The target is a VOC domain-containing protein from Rhodospirillales.

Target sequence: MMRIGFLPSDFNPMILMLGEAEDCRALGGVLRQFARDGRDVALRDLGFCRAAGVDMVLTAAPGPAGVHPSGDHRFIWRVPPDLAAQFADRLDDLAEPGRVAGSEALDCDTADGIAVKVSRGEYTDDFLRAD

Starting minibinder sequence: MRRERFLELLREFRRNPSPDALKKILEPSGLKVSKRAVKKYEKILRSGNRKEIERAKKDVIKAVYIHSPSLFQ

Predicted structure:
Amino acid sequence: MMRIGFLPSDFNPMILMLGEAEDCRALGGVLRQFARDGRDVALRDLGFCRAAGVDMVLTAAPGPAGVHPSGDHRFIWRVPPDLAAQFADRLDDLAEPGRVAGSEALDCDTADGIAVKVSRGEYTDDFLRAD
Amino acid sequence: MRRERFLELLREFRRNPSPDALKKILEPSGLKVSKRAVKKYEKILRSGNRKEIERAKKDVIKAVYIHSPSLFQ
């Protein structure tokens, strides 16, 4: 199960995604298919995702790249297709059987975007709760 | 910067939260920081409001940990 949360911060606001190897591979598959067809993906609709309080849509629609707020607990994740394919490759690497722990930043190199991190074995679920 | 040195600076910030101590941990942390956020936290740390200062300490330490969790393992 990929667990997804938004971590507000004055310094490094972040969408944090915590999962196992199979979750990383599954998200990589979603990003690879998105790179091919450009069809919007609501992450909460993915059977392997649990996103309490985060309603995020992956899209190829025009606009600033990266993650941006679009309403109450709502986010738009604009990813160019080439970069989405690269993200999929990074997630496959993160899922390698010999790897114990790690993370991949899935940022779109924009000054204004919310950071995205997918992590395996580095955080407990306590980090997904707002304090 | 070496991990041990950074952790010592972080302990000093936790013990005596001041604008100088904040600057010393933000520069080596690798955090992207806005001038507005730095000014906000410096003002709180000079305010003398104990509850606000404690909240600010927790927010800063959490941001560092989220950025670099391996430092704390």

Every structure and every effect on binding described here is a computed estimate, plausible perhaps, but never measured.

What does P69K do to the starting design? The binder's Pro69 lies in a loop and has no contacts that can be trusted, because the starting binder cannot be placed reliably on the target. The substitution is predicted to destabilize the complex. The Lys69 design has an equally uncertain placement, so contacts offer no explanation, and the starting design remains the baseline.

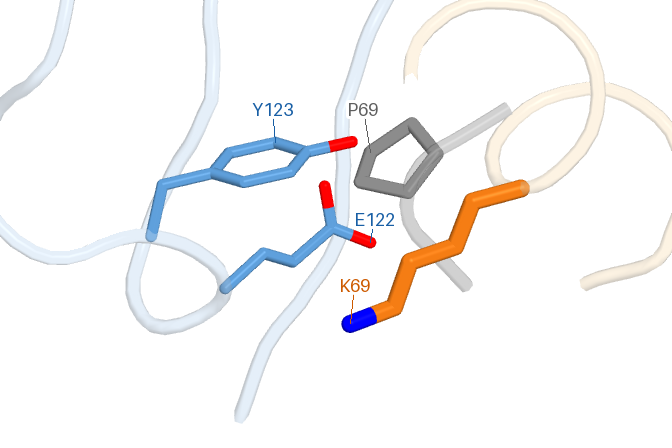
P69K near the target's Glu122 and Tyr123, with the binders superimposed, the old side chain gray, the new one orange and target residues blue. These views use one predicted model apiece and draw its polar contacts as dashes; the text goes by what most predictions agree on, which may be fewer bonds.

How does A63H compare with that baseline? Ala63 is in the binder's fourth helix, likewise without known partners. Histidine here is predicted to destabilize the complex. The binder still finds no dependable position, which leaves the cause unknown, and Ala63 stays.

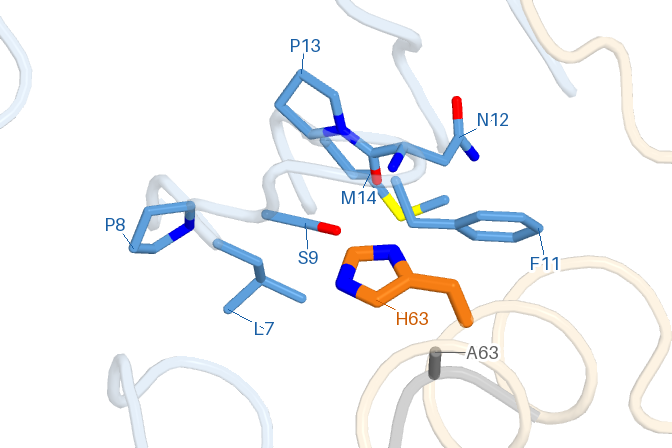
A63H with nearby target residues, including Phe11, Asn12, Pro13 and Met14.

What happens with A37N, in the binder's third helix? Ala37 has no established contacts either. The prediction is a large stabilization of the complex, and this design becomes the baseline. The binder now has a defined position, in which Asn37 hydrogen-bonds to the backbone of the target's Asp10 and Phe11 and rests against Phe11. An amide side chain can pair with exposed loop backbone as a methyl group cannot, and this probably anchors the binder.

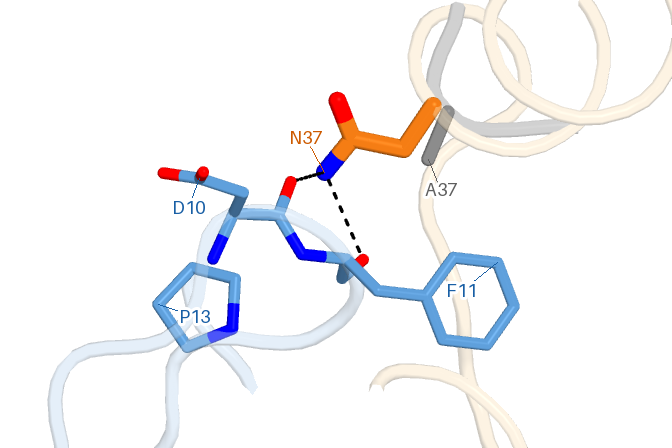
A37N beside the target's Asp10, Phe11 and Pro13, with the binders superimposed.

What follows from L26H/N37W? The binder's Leu26, in the second helix, lies against the target's Phe11, while Asn37 makes the backbone hydrogen bonds just described. Together the substitutions are predicted to destabilize the complex greatly, and neither is kept. The binder's placement becomes uncertain again. Tryptophan is probably too bulky to reproduce the amide's bonds, and histidine is a more polar neighbor for a phenyl ring, but their separate effects cannot be told apart.

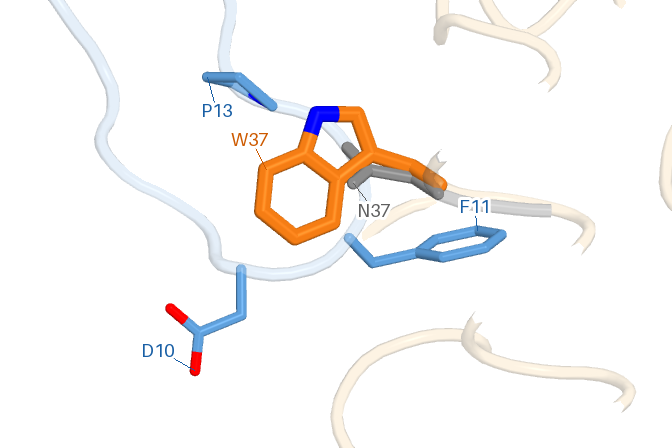
N37W beside the target's Asp10, Phe11 and Pro13, with the binders superimposed.

How does the complex respond to L31A? The binder's Leu31 sits in the loop before the third helix and touches the target's Asn12. A large destabilization is predicted, so leucine stays. Ala31 makes no lasting contact and the binder shifts. Its Lys32 and His67 gain hydrogen bonds to Asn12 but lose contacts with the target's Asp107 and Lys117, respectively, and its Pro69 leaves the target's Tyr123. The longer side chain seems to help hold the whole binder in register.

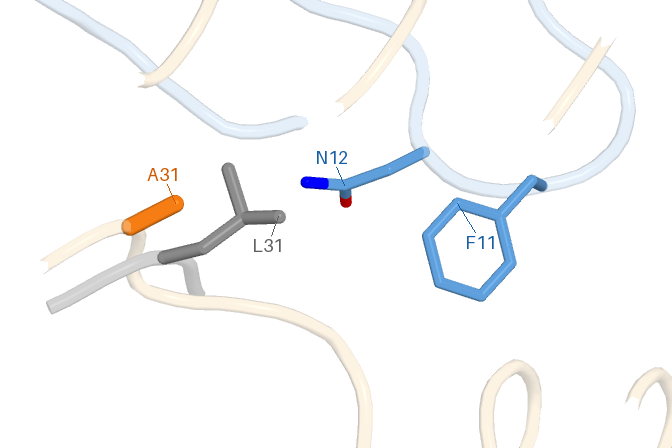
L31A with the target's Phe11 and Asn12.

What is the effect of Y65S? Tyr65, in the binder's fourth helix, leans on the target's Phe127. This design is predicted to destabilize the complex and is set aside. Ser65 has no persistent partner, and although the binder's Pro69 picks up the target's Glu122, Asn37 no longer rests against Phe11. Losing the contact between two aromatic residues is a likely cost, perhaps compounded by the loosening at Phe11.

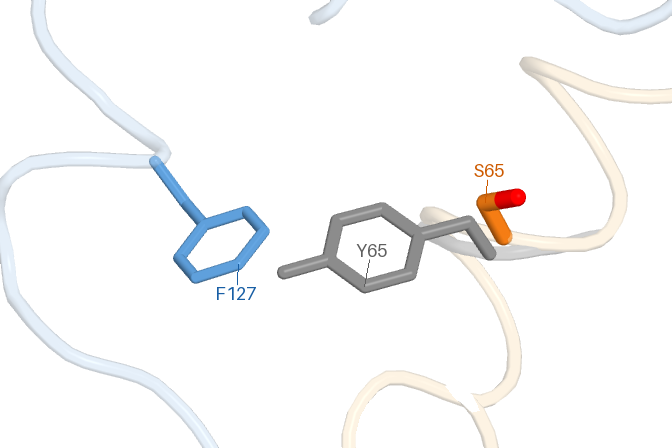
Y65S with the target's Phe127.

What about K35W, at the start of the binder's third helix? The backbone of Lys35 forms a hydrogen bond with the backbone of the target's Ala111. Tryptophan is predicted to destabilize the complex severely, and the baseline is unchanged. Trp35 touches Ala111, but the hydrogen bond is gone. A rigid, bulky ring may keep the two backbones from meeting, and it also removes a positive charge near an acidic target loop.

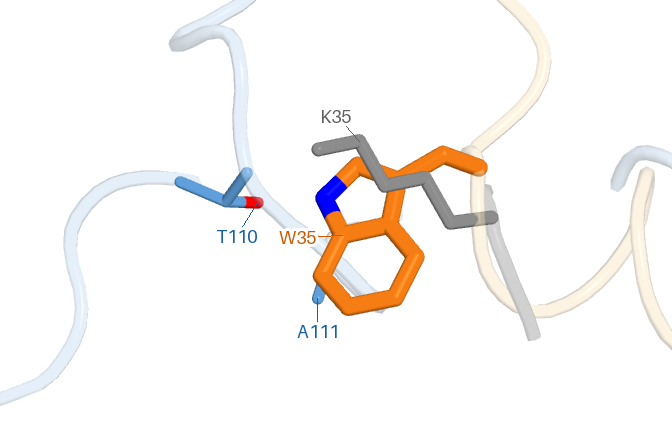
K35W with the target's Thr110 and Ala111.

Where does K32S leave the design? The binder's loop residue Lys32 lies against the target's Asp107. The predicted stability of the complex is essentially unchanged, and the baseline keeps its lysine. Ser32 hydrogen-bonds to Asp107, so one polar contact apparently substitutes for another. A positive charge does not seem necessary here.

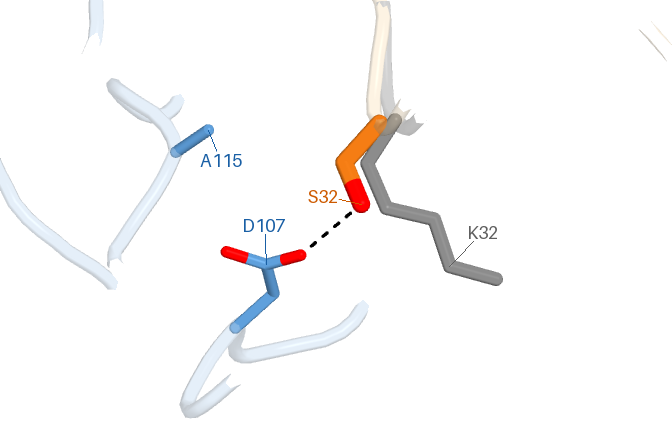
K32S with the target's Asp107 and Ala115.

What comes of S34W in the same binder loop? Ser34 only grazes the target's Ala111 and Asp112. The substitution is predicted to destabilize the complex and is dropped. Trp34 does make new contacts, lying against the target's Ala111 and Gly113 and hydrogen-bonding to the Gly113 backbone, but the binder's Lys32 loses Asp107. Accommodating the large ring may displace the loop, costing more than the added contacts return.

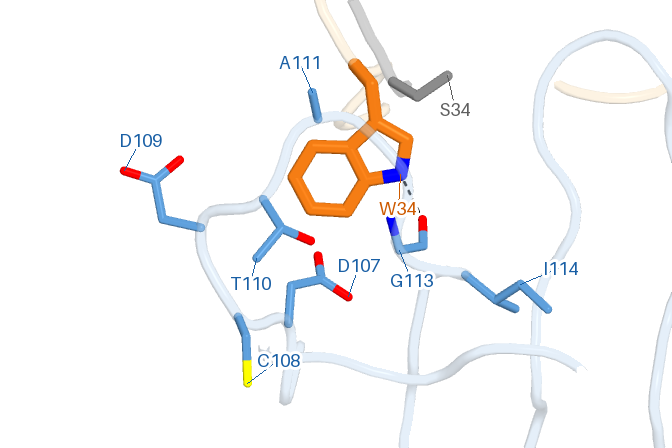
S34W with target residues including Asp107, Ala111 and Gly113.

How does K35R/H67N fare? The binder's Lys35 has its backbone bond to the target's Ala111, and His67, in the fourth helix, uses its backbone to hydrogen-bond with the target's Lys117 and Tyr123. The pair is predicted to stabilize the complex, and both enter the baseline.

Arg35 keeps the backbone bond, rests against Ala111 and forms a salt bridge with the target's Asp109. Asn67 keeps its backbone bonds and adds a side-chain hydrogen bond to Lys117. Elsewhere, the binder's Lys32, Ser34 and Arg36 gain contacts with the target's Ala105, Asp112 and Ala111, respectively, while Tyr65 loses Phe127. Both substitutions add polar interactions without sacrificing the existing backbone bonds, which may explain the gain, though neither can be credited alone.

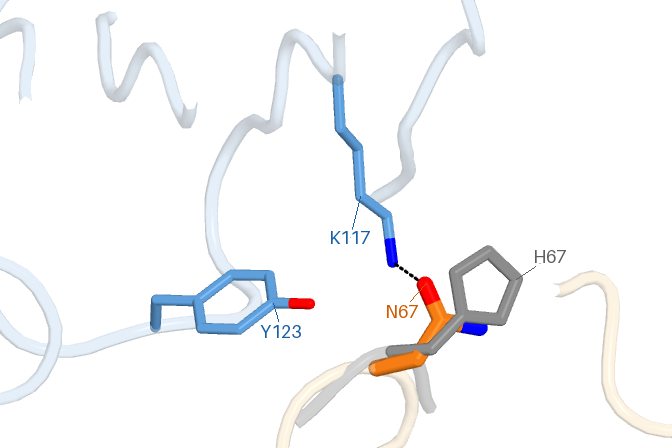
H67N with the target's Lys117 and Tyr123.

What does Y41F do to this baseline? Tyr41, in the binder's third helix, sits against the target's Asp10 and Phe11. The complex is predicted to be strongly destabilized, so tyrosine is retained. With Phe41 the binder can no longer be placed reliably. Only a hydroxyl group has gone, which suggests that it matters at this partly polar site, although no hydrogen bond to the target is seen to account for it.

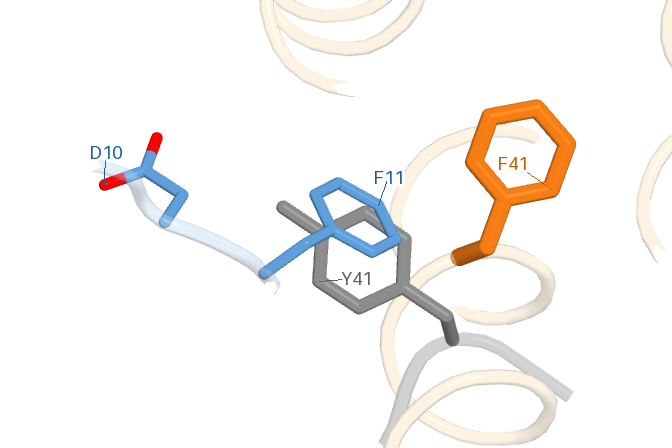
Y41F with the target's Asp10 and Phe11.

What is the result of V33I? The binder's loop residue Val33 fits against the target's Phe11 and Asn12. Isoleucine is predicted to destabilize the complex sharply and is not adopted. The binder again loses its defined position. Since the side chain grows by just one carbon, the space here is probably tight.

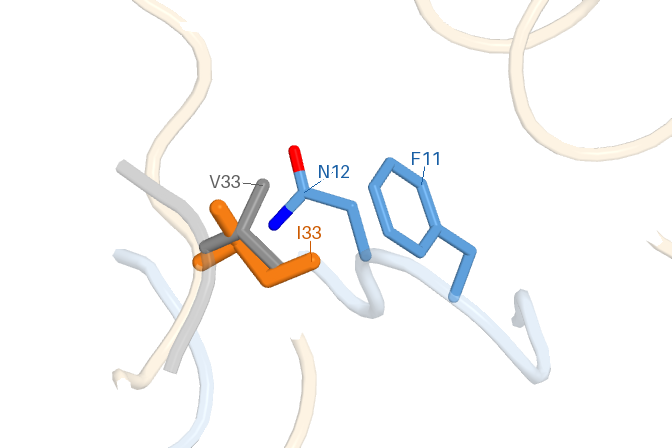
V33I beside the target's Phe11 and Asn12, with the binders superimposed.

How does L31V turn out? In the present baseline, the binder's Leu31 makes only glancing contact with the target's Phe11 and Asn12. A large predicted destabilization of the complex leaves the baseline as it is. Val31 touches Asn12, yet the binder's Lys32 loses Asp107, Ser34 loses Asp112 and Arg35 loses its salt bridge to Asp109. As with alanine, a shorter side chain at position 31 appears to disturb the neighboring contacts, and valine's branching next to the backbone may also alter the loop's shape.

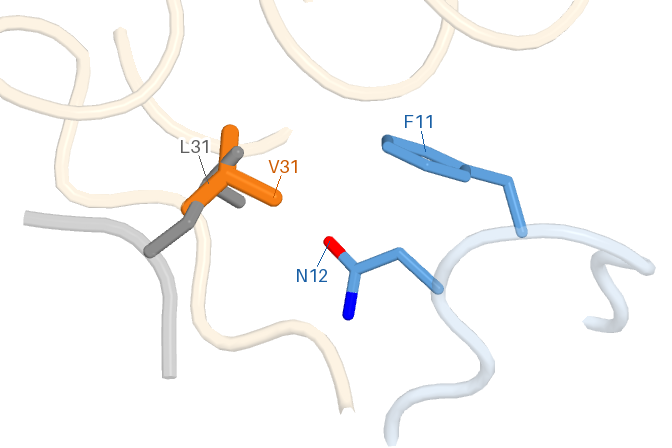
L31V with the target's Phe11 and Asn12.

And what of V33A? The binder's Val33, as before, contacts the target's Phe11 and Asn12. This too is predicted to destabilize the complex greatly, and valine stays. Ala33 still reaches Phe11 but not Asn12, and the binder loses the same contacts with Asp107, Asp112 and Asp109 as it does with L31V. With both a larger and a smaller side chain faring badly, position 33 seems to need a close match in size.

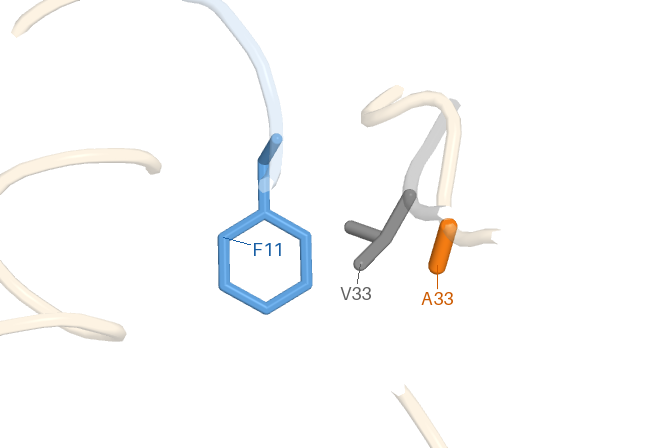
V33A beside the target's Phe11, with the binders superimposed.

What does S34P bring? The binder's Ser34, just ahead of the third helix, now rests against the target's Asp112. Proline is predicted to stabilize the complex and joins the baseline. Pro34 contacts both Pro13 and Asp112, bridging two target loops. The backbone of the binder's Arg36 trades its bond with Ala111 for one with Asp112, and Tyr65 regains Phe127, while Lys32 loses Ala105 and Arg35 loses its salt bridge. Unlike tryptophan, a compact ring probably fits this spot and may stiffen the loop. The gain also suggests that the Asp109 salt bridge is dispensable.

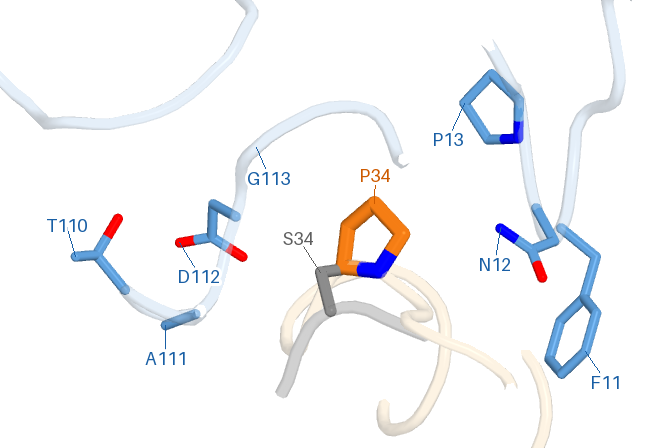
S34P with target residues including Pro13, Ala111 and Asp112.

What happens with L31M? The binder's Leu31 at this point just brushes the target's Asn12. The design is predicted to stabilize the complex, so methionine is carried forward. Met31 touches Phe11 and Asn12 only lightly, and such small changes in contact hardly explain the gain. Taken with the alanine and valine designs, it suggests that this position favors a long hydrophobic side chain, with methionine's flexibility perhaps easing the fit.

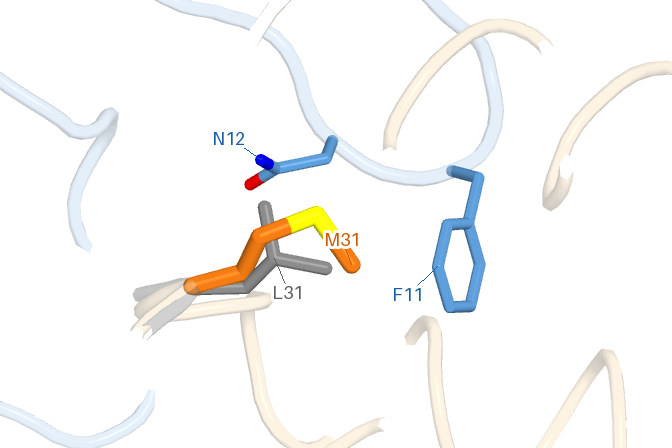
L31M with the target's Phe11 and Asn12.

The best design overall therefore carries L31M/S34P/K35R/A37N/H67N. Its interface is modelled with confidence, and its complex is predicted to be far more stable than that of the starting design.

Final sequence: MRRERFLELLREFRRNPSPDALKKILEPSGMKVPRRNVKKYEKILRSGNRKEIERAKKDVIKAVYINSPSLFQ

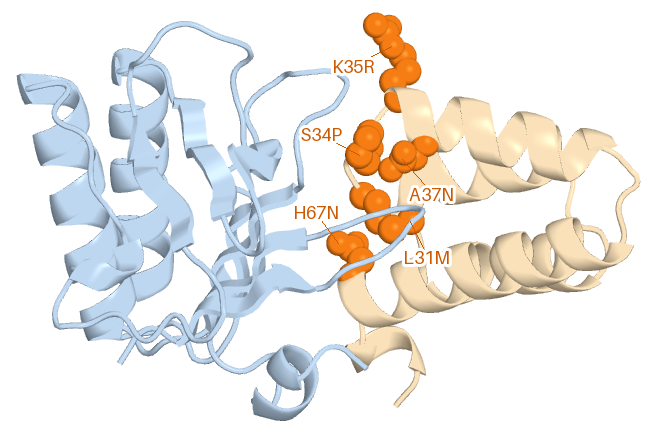
The whole final complex, with the target pale blue, the binder pale orange and the side chains that differ from the start shown as orange spheres.

The predictions favor, above all, a close fit around the target loop from Asp10 to Pro13. The binder surrounds Phe11 with Leu26, Val33, Asn37, Tyr41, Val60 and Ala63. Here they favor a small amide at 37 to bond with the loop's backbone, tyrosine rather than phenylalanine at 41, valine's size at 33, and a long, flexible hydrophobic residue at 31.

Along the target's acidic stretch from Asp107 to Asp112, they favor compact proline at binder position 34 and arginine or lysine at 35, with its backbone bonded to Ala111. The binder's Arg36 forms a salt bridge with Asp112, and position 32 accepts either lysine or serine. At the target's Lys117, Tyr123 and Phe127, the favored design offers backbone hydrogen bonds from Ile66 and Asn67, an amide for Lys117, and ring contacts from Tyr65 and Pro69.

The changes to avoid, by these predictions, are tryptophan at 34 or 35, shortening 31 or 65, resizing 33, removing the hydroxyl at 41, and replacing Leu26 and Asn37 together with histidine and tryptophan. Added contacts seem to help only when the binder's loop and backbone bonds stay well seated.